# Fitting a minibinder to an HxlR-type protein

A binding site built from helices that mix nonpolar, polar and charged side chains poses a chemical problem: a partner must match its shape while compensating for the water it strips from polar groups. Here the site belongs to an HTH hxlR-type domain-containing protein from Bacteroidales, and the partner is a 69-residue minibinder.

Target sequence: MTNKNVDPAYLACPIRQVISRFGDKWSMLVLYSLHNSETGVLRFSELHKHMTDCSQKMLSSTLKNLEQYNLIHREVYPVVPPRVEYSLTDTGKSLMPAISSLIDWANLHFDDVVTKQIL

Starting binder: SALEFFSDKQLRLMQIAAIIAVIMKKHGASDKELEELERKQIRKLKKENITREDEDEIIRVLAEFLKRR

The two are predicted to dock like this:
Amino acid sequence: MTNKNVDPAYLACPIRQVISRFGDKWSMLVLYSLHNSETGVLRFSELHKHMTDCSQKMLSSTLKNLEQYNLIHREVYPVVPPRVEYSLTDTGKSLMPAISSLIDWANLHFDDVVTKQIL
Amino acid sequence: SALEFFSDKQLRLMQIAAIIAVIMKKHGASDKELEELERKQIRKLKKENITREDEDEIIRVLAEFLKRR
């Protein structure tokens, strides 16, 4: 028993810290889009196609934050114009079981729990 | 995506539950134990006011699960 303290207070802080790094819906959709892409690599415009109601400014900010937290990798190829590509880091990949489960659950249950808010 | 239909507080509760479910599955949780988590999650998601105490109650499911191991 390496962790003898199962007090909810000890569990809550690390769980909330992890969530603060990816917990907005745009961050989760970026990670999900990269995970589900055929190549594992997407450009800005390709990501934006999955999130048409996300402004380019919001997507840019989202990508900057995810890179800062080491959840995605940004690669710049020195061509004219420069090609910029995004992919999951190993840390980002490790989050995908939780994020995929959340999105799958949302798709299955949104009629049950959120219909009042849609209207 | 379905995520746009959830409030920020609903998404936060769902994120907590998803992380907890992954941890519980890694530690061998039964389908019944995961159903208990899901039932509590659904009940709280239907509330008008989701509070930090609601989140802590979901986290407590993990704490109680780990104690029973």
């Amino acid at each position: 028993m390496t962790n003898k303290n199962v007090d909810p207070a000890y569990l809550a802080c690390p769980i909330r810290q992890v969530i603060s790094r990816f917990g907005d819906k745009w961050s989760m959709l970026v990670l999900y889009s990269l995970h589900n892409s055929e190549t594992g690599v997407l450009r800005f415009s390709e990501l934006h196609k999955h999130m048409t109601d996300c402004s380019q400014k919001m997507l840019s900010s989202t990508l900057k934050n995810l890179e800062q937290y080491n959840l995605i990798h940004r690669e710049v190829y020195p061509v004219v114009p420069p090609r910029v590509e995004y992919s999951l880091t190993d840390t980002g990949k490790s989050l995908m079981p939780a994020i995929s489960s959340l999105i799958d659950w949302a798709n299955l249950h949104f009629d049950d729990v959120v219909t009042k808010q849609i209207l | 995506s379905a995520l746009e239909f959830f409030s920020d507080k609903q998404l936060r509760l769902m994120q907590i539950a998803a992380i907890i479910a992954v941890i519980m599955k890694k530690h061998g949780a039964s389908d019944k134990e995961l159903e208990e988590l899901e039932r509590k999650q659904i009940r709280k998601l239907k509330k008008e006011n989701i509070t930090r105490e609601d989140e802590d109650e979901i986290i407590r499911v993990l704490a109680e699960f780990l104690k029973r191991r």

All structures and binding changes below are computational predictions, unconfirmed by measurement. Edits always refer to the binder. Each variant is built on and compared with the reference, the best design so far, beginning with the starting binder.

## 1. F5K

Binder F5, in the N-terminal loop, rests against target F110. What is the expected binding outcome of F5K?

Binding is predicted to diminish, so the edit is dropped. K5 still touches F110, and binder L11 gains target K25. A charged, flexible chain may be a poorer partner for F110 than another ring.

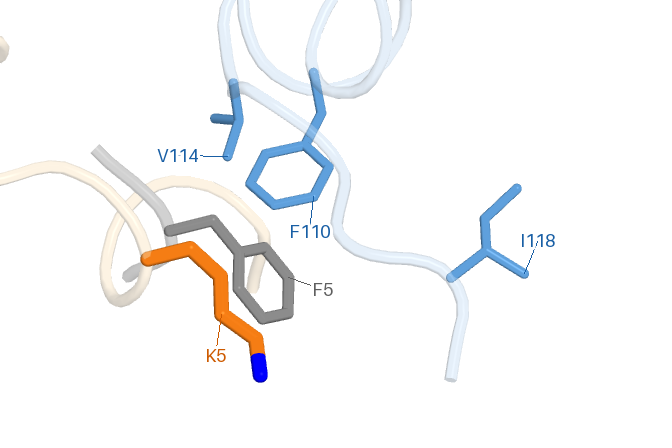
F5K beside target F110 and V114, with the old side chain gray, the new one orange and target residues blue. These views use one predicted model apiece and draw its polar contacts as dashes; the description keeps to bonds found in a majority of the models.

## 2. F5E/Q15F/R60A

Binder F5 touches target F110, and R60 touches target P8. Q15, in helix 1, lies against target I19, G23, M28 and L102 and hydrogen-bonds to the G23 backbone. Does F5E/Q15F/R60A improve binding?

No; predicted binding is about the same, and the reference stays. F15 gives up the hydrogen bond but adds target F22 and I99, E5 keeps F110, and A60 only grazes P8. Gains and losses may cancel.

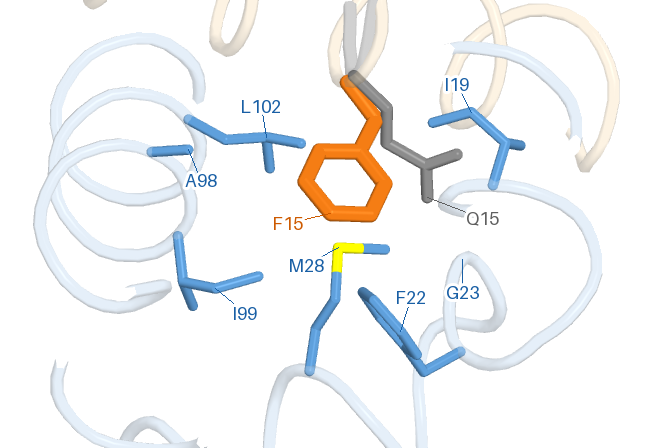
Q15F among target I19, F22, G23, M28, I99 and L102.

## 3. Q15F/A21R

Binder Q15 holds its hydrogen bond amid largely nonpolar neighbours, while A21, further along helix 1, has no lasting contact. How does Q15F/A21R affect the thermodynamic favourability of binding?

It is predicted to go up, and both edits carry forward. F15 nestles against target I19, G23, I99 and L102, while R21 hydrogen-bonds to target S101 and leans on W105. Either nonpolar burial or the new bond could explain the gain.

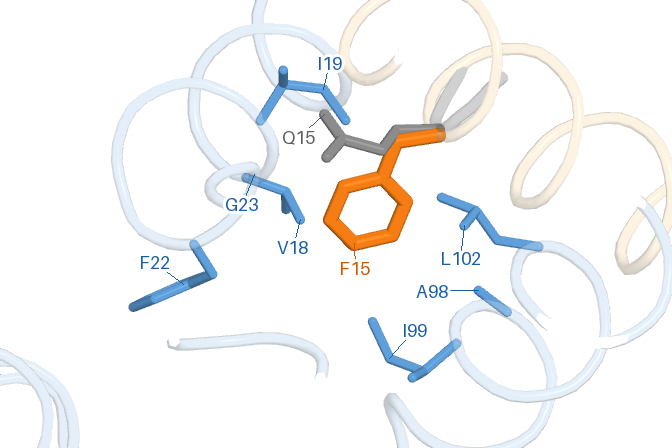
Q15F among target I19, G23, I99 and L102.

## 4. F5L/Q41M/A63L

Binder F5 now touches target F110 and V114. Q41 in helix 2 meets target W105, and A63 in helix 3 meets target P8. What should we expect from F5L/Q41M/A63L?

Predicted binding is weaker, so the reference stands. All three positions keep their partners, and L63 adds target V6 as binder L66 loses it. These contacts do not clearly explain the decline.

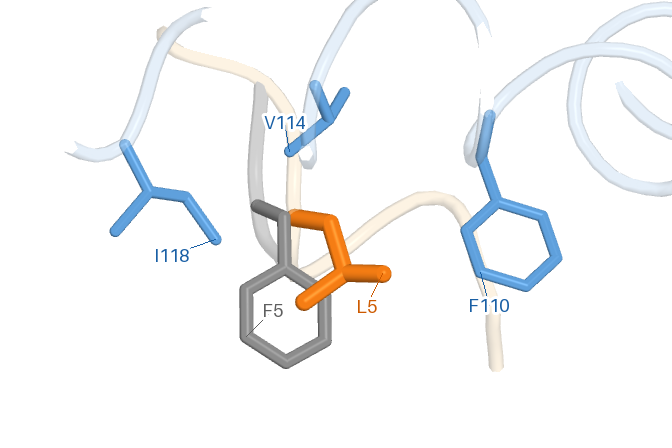
F5L beside target F110 and V114.

## 5. F6E/R12A/I42Y/R52A

In the binder's loop, F6 covers target A106, F110, V113 and V114. I42 touches target W105, R12 touches target I19, and both R12 and R52 sit near the like-charged target R16. Is F6E/R12A/I42Y/R52A an improvement?

No, it is a large predicted regression and is discarded. E6 has no stable partner, binder F5 loses its contacts, and Y42 moves to target D112 and V113. Losing the loop's nonpolar grip plausibly outweighs any relief of repulsion, though no edit is isolated.

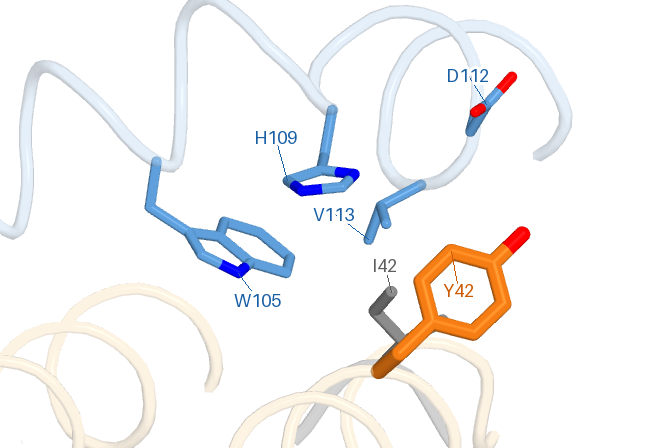
I42Y near target W105, H109, D112 and V113.

## 6. F5K

In the current reference, binder F5 spans target F110 and V114. How does F5K affect the favourability of binding here?

The computed favourability goes down, and F5 stays. K5 retains F110 but loses V114, again suggesting that lysine alone replaces the ring imperfectly.

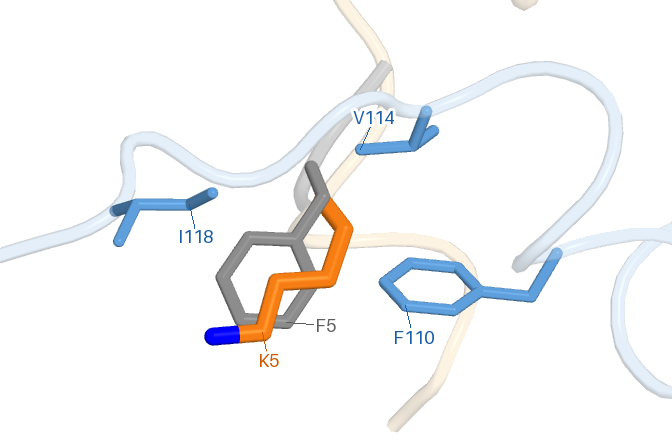
F5K near target F110, V114 and I118.

## 7. A2I

Binder A2, near the start of the loop, just brushes target N107. What is the expected outcome of A2I?

Binding is expected to improve, and the edit joins the reference. I2 reaches target F110, so the larger, branched side chain likely buries nonpolar surface that alanine leaves open.

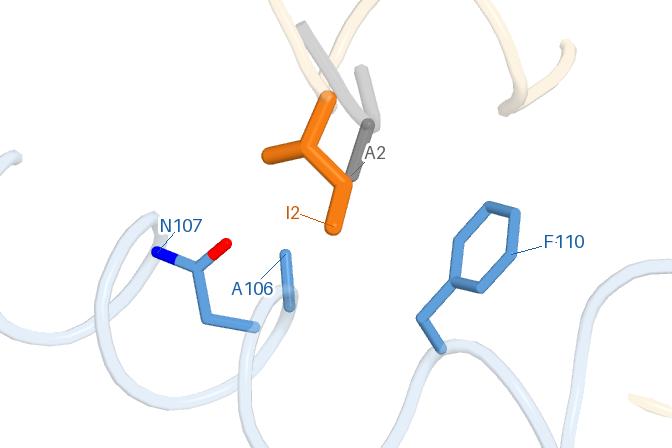
A2I beside target A106, N107 and F110.

## 8. R21A/Q41M/I42A

Binder R21, Q41 and I42 surround target W105. R21 also bonds to target S101, and I42 touches target H109. Does R21A/Q41M/I42A improve binding?

No, predicted binding worsens, and the reference is kept. M41 and A42 still meet W105, but A21 loses contact, and binder A18 leaves target S101 and L102. Shortening two side chains probably loosens this region.

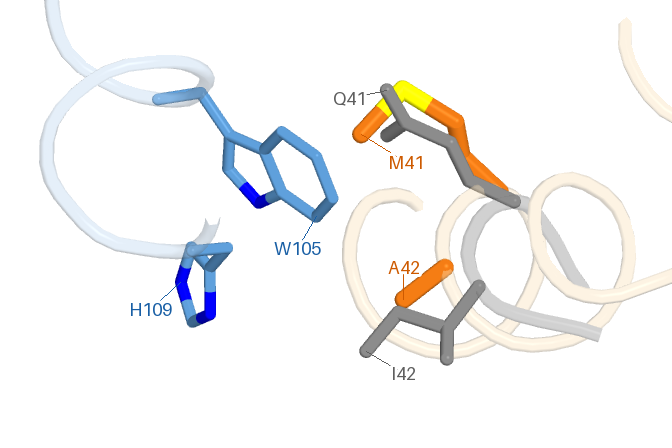
I42A and Q41M beside target W105 and H109.

## 9. E4G/I20A/E38N/R69Q

Binder E4 sits near the like-charged target D53, I20 grazes target I15, E38 hydrogen-bonds to target H109, and the terminal R69 has no regular partner. What does E4G/I20A/E38N/R69Q do to the favourability of binding?

It rises in the model, and all four edits are kept. N38, in helix 2, bonds to target W105, and binder L3 gains target M28, while A20 and Q69 make no lasting contact. Relieved repulsion at position 4 and the new hydrogen bond are both plausible contributors.

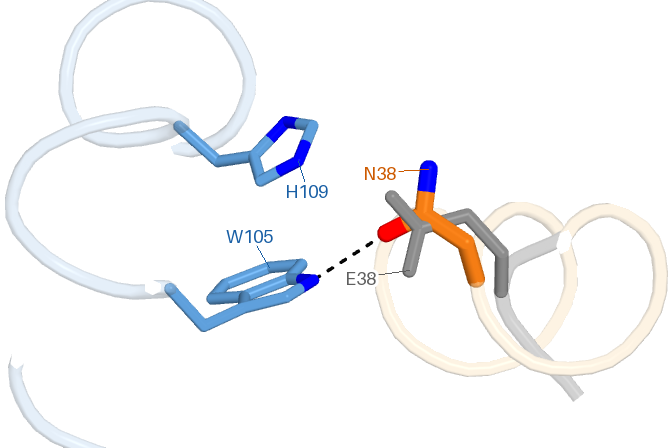
E38N beside target W105 and H109.

## 10. V22Y/E55F/D56E

Binder V22 rests on target P97 and A98, while E55 and D56 in helix 3 form salt bridges with target R16. What is the likely outcome of V22Y/E55F/D56E?

Modelled binding is much weaker, so nothing carries forward. Both bridges vanish, Y22 keeps only P97, and the binder shifts, its loop losing target K25, M28 and L29. Lost charge pairing, added bulk or both may displace it.

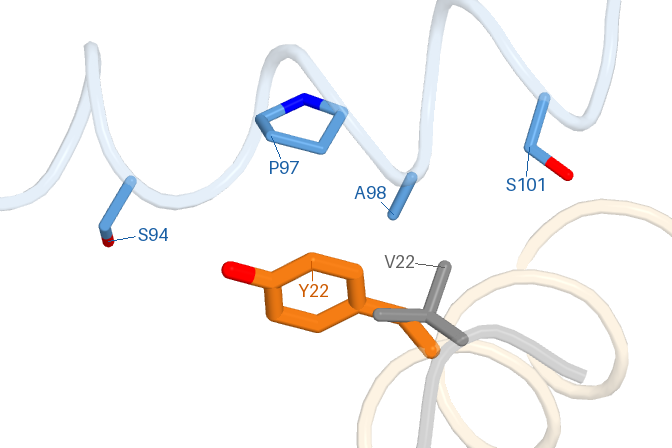
V22Y near target P97, A98 and S101.

## 11. F5K/R12E/I16T

Binder F5 touches target F110. In helix 1, R12 touches target I19 near the positive target R16, and I16 lies on target I15 and I19. Is F5K/R12E/I16T an improvement?

Yes, a predicted improvement, and it becomes the reference. K5 keeps F110, E12 keeps I19, and T16 makes only glancing contact, while binder F15 adds target V18 and A98. Since F5K alone fares worse on earlier references, the gain probably comes from removing repulsion at position 12, repacking around position 16, or both.

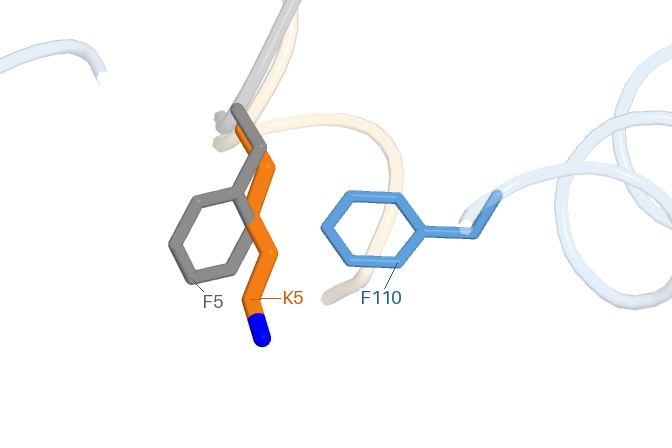
F5K beside target F110.

## 12. F6R/L62Y

Binder F6 lies against target A106 and F110, and L62 in helix 3 against target L11. How does F6R/L62Y affect the favourability of binding?

It is predicted to fall sharply, and the reference holds. The binder can no longer be placed reliably, so its new contacts are unknown. Charge at one nonpolar site or bulk at the other could be responsible.

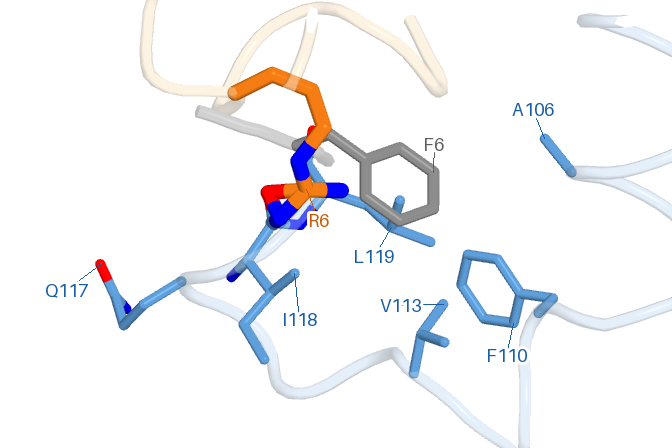
F6R near target A106, F110 and V113.

## 13. A18G/D56E

Binder A18 in helix 1 fits against target S101 and L102, and D56 pairs with target R16. What should we expect from A18G/D56E?

Binding is predicted to diminish greatly, so both edits are dropped. E56 keeps the salt bridge, but G18 hardly reaches the target, binder R21 loses its bond to the S101 backbone, and binder I59 leaves target P8. Glycine may loosen the helix, and the longer acid may alter the spacing.

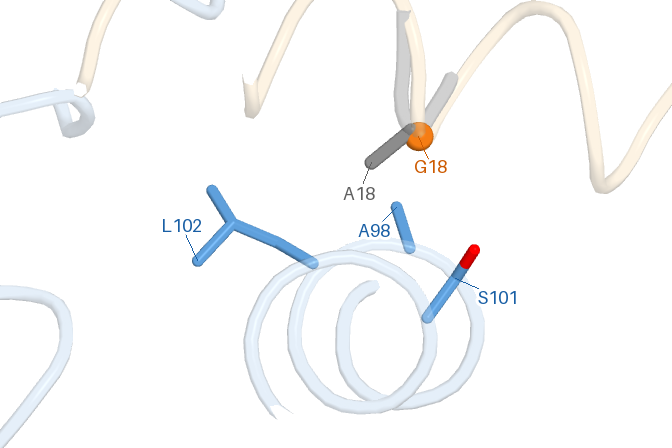
A18G beside target A98, S101 and L102.

## 14. Q10G/F15Y/Q41K/I59F

Binder Q10 has no stable contact, F15 sits among target V18, I19, G23, A98, I99 and L102, Q41 meets target W105, and I59 touches target P8, L11, A12 and I15. Does Q10G/F15Y/Q41K/I59F improve binding?

No, a large regression is predicted, and the reference is unchanged. With no trustworthy bound arrangement, the cause is uncertain. A buried hydroxyl at position 15 and crowding at 59 are candidates.

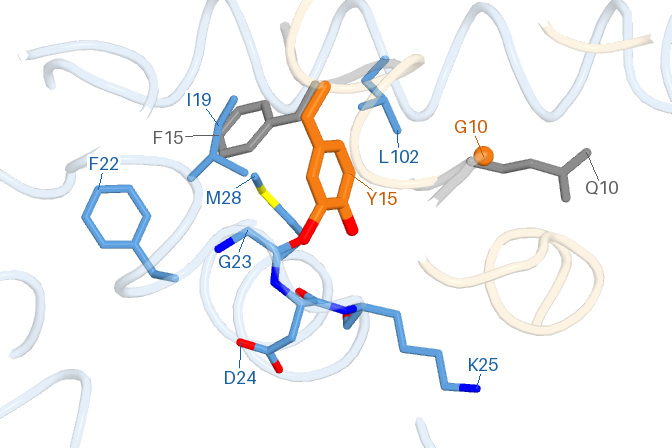
F15Y and Q10G with target I19, F22, G23, M28 and L102.

## 15. Q10H/V22H/D56Y/I59L

Binder Q10 lacks a steady partner, V22 touches target P97, D56 pairs with target R16, and I59 spans target P8, L11, A12 and I15. How does binding favourability respond to Q10H/V22H/D56Y/I59L?

It drops steeply in the prediction, and the variant is set aside. Y56 trades the salt bridge for target P8 and A9, L59 keeps only A12, H22 skims P97, and H10 stays unengaged. A weakened hold by helix 3 probably contributes.

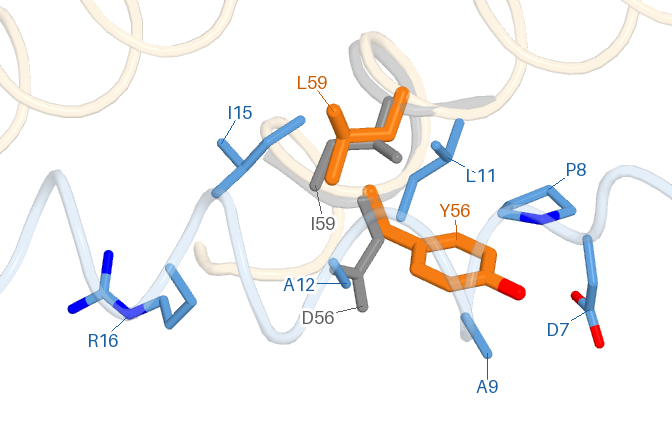
I59L and D56Y near target P8, A9, A12 and R16.

## 16. F15M/E55V/K67F

Binder F15 occupies its nonpolar pocket, E55 now only brushes target R16, and K67 rests on target V6. What is the expected outcome of F15M/E55V/K67F?

Computed binding is far weaker, leaving the reference in place. No dependable complex emerges to explain it, although methionine may fill the pocket less well than a rigid ring.

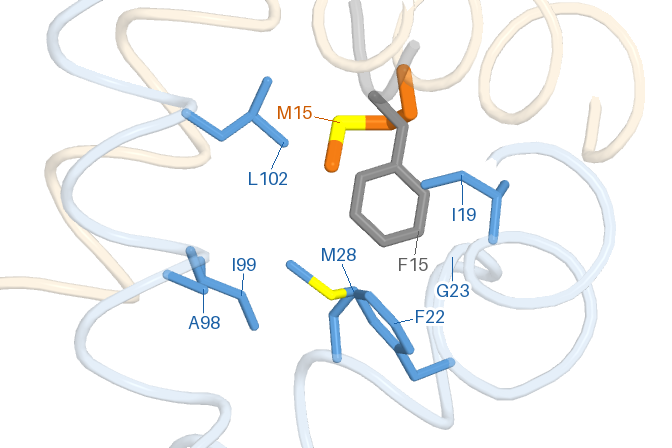
F15M among target I19, G23, A98, I99 and L102.

## What the predictions favor

The best design is variant 11, predicted to bind far better than the start, with a confidently modelled interface. It carries A2I/E4G/F5K/R12E/Q15F/I16T/I20A/A21R/E38N/R69Q.

Final binder: SILGKFSDKQLELMFTAAIARVIMKKHGASDKELEELNRKQIRKLKKENITREDEDEIIRVLAEFLKRQ

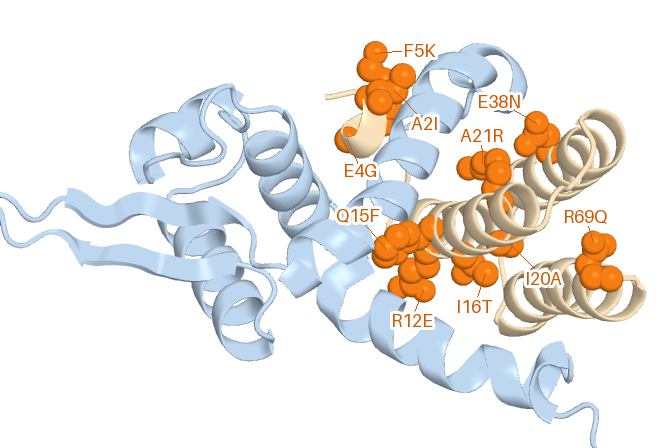
The final complex, with the target pale blue, the binder pale orange and side chains that differ from the start as orange spheres.

The predictions favor nonpolar binder side chains in three places: I2 and F6 against target F110, F15 between target I19 and L102, and I59 and L62 around target L11. Polar contacts complete the fit, with binder R21 bonding to target S101, N38 to target W105, and D56 to target R16. Better designs also shed like charges near target D53 and R16.

The predictions disfavor charge at binder position 6, lysine as a lone edit at 5, smaller side chains at 18 and 21, bulky rings at 22, and replacements for F15, D56 or I59. Most of this evidence comes from combined edits, since only A2I and F5K are tested alone.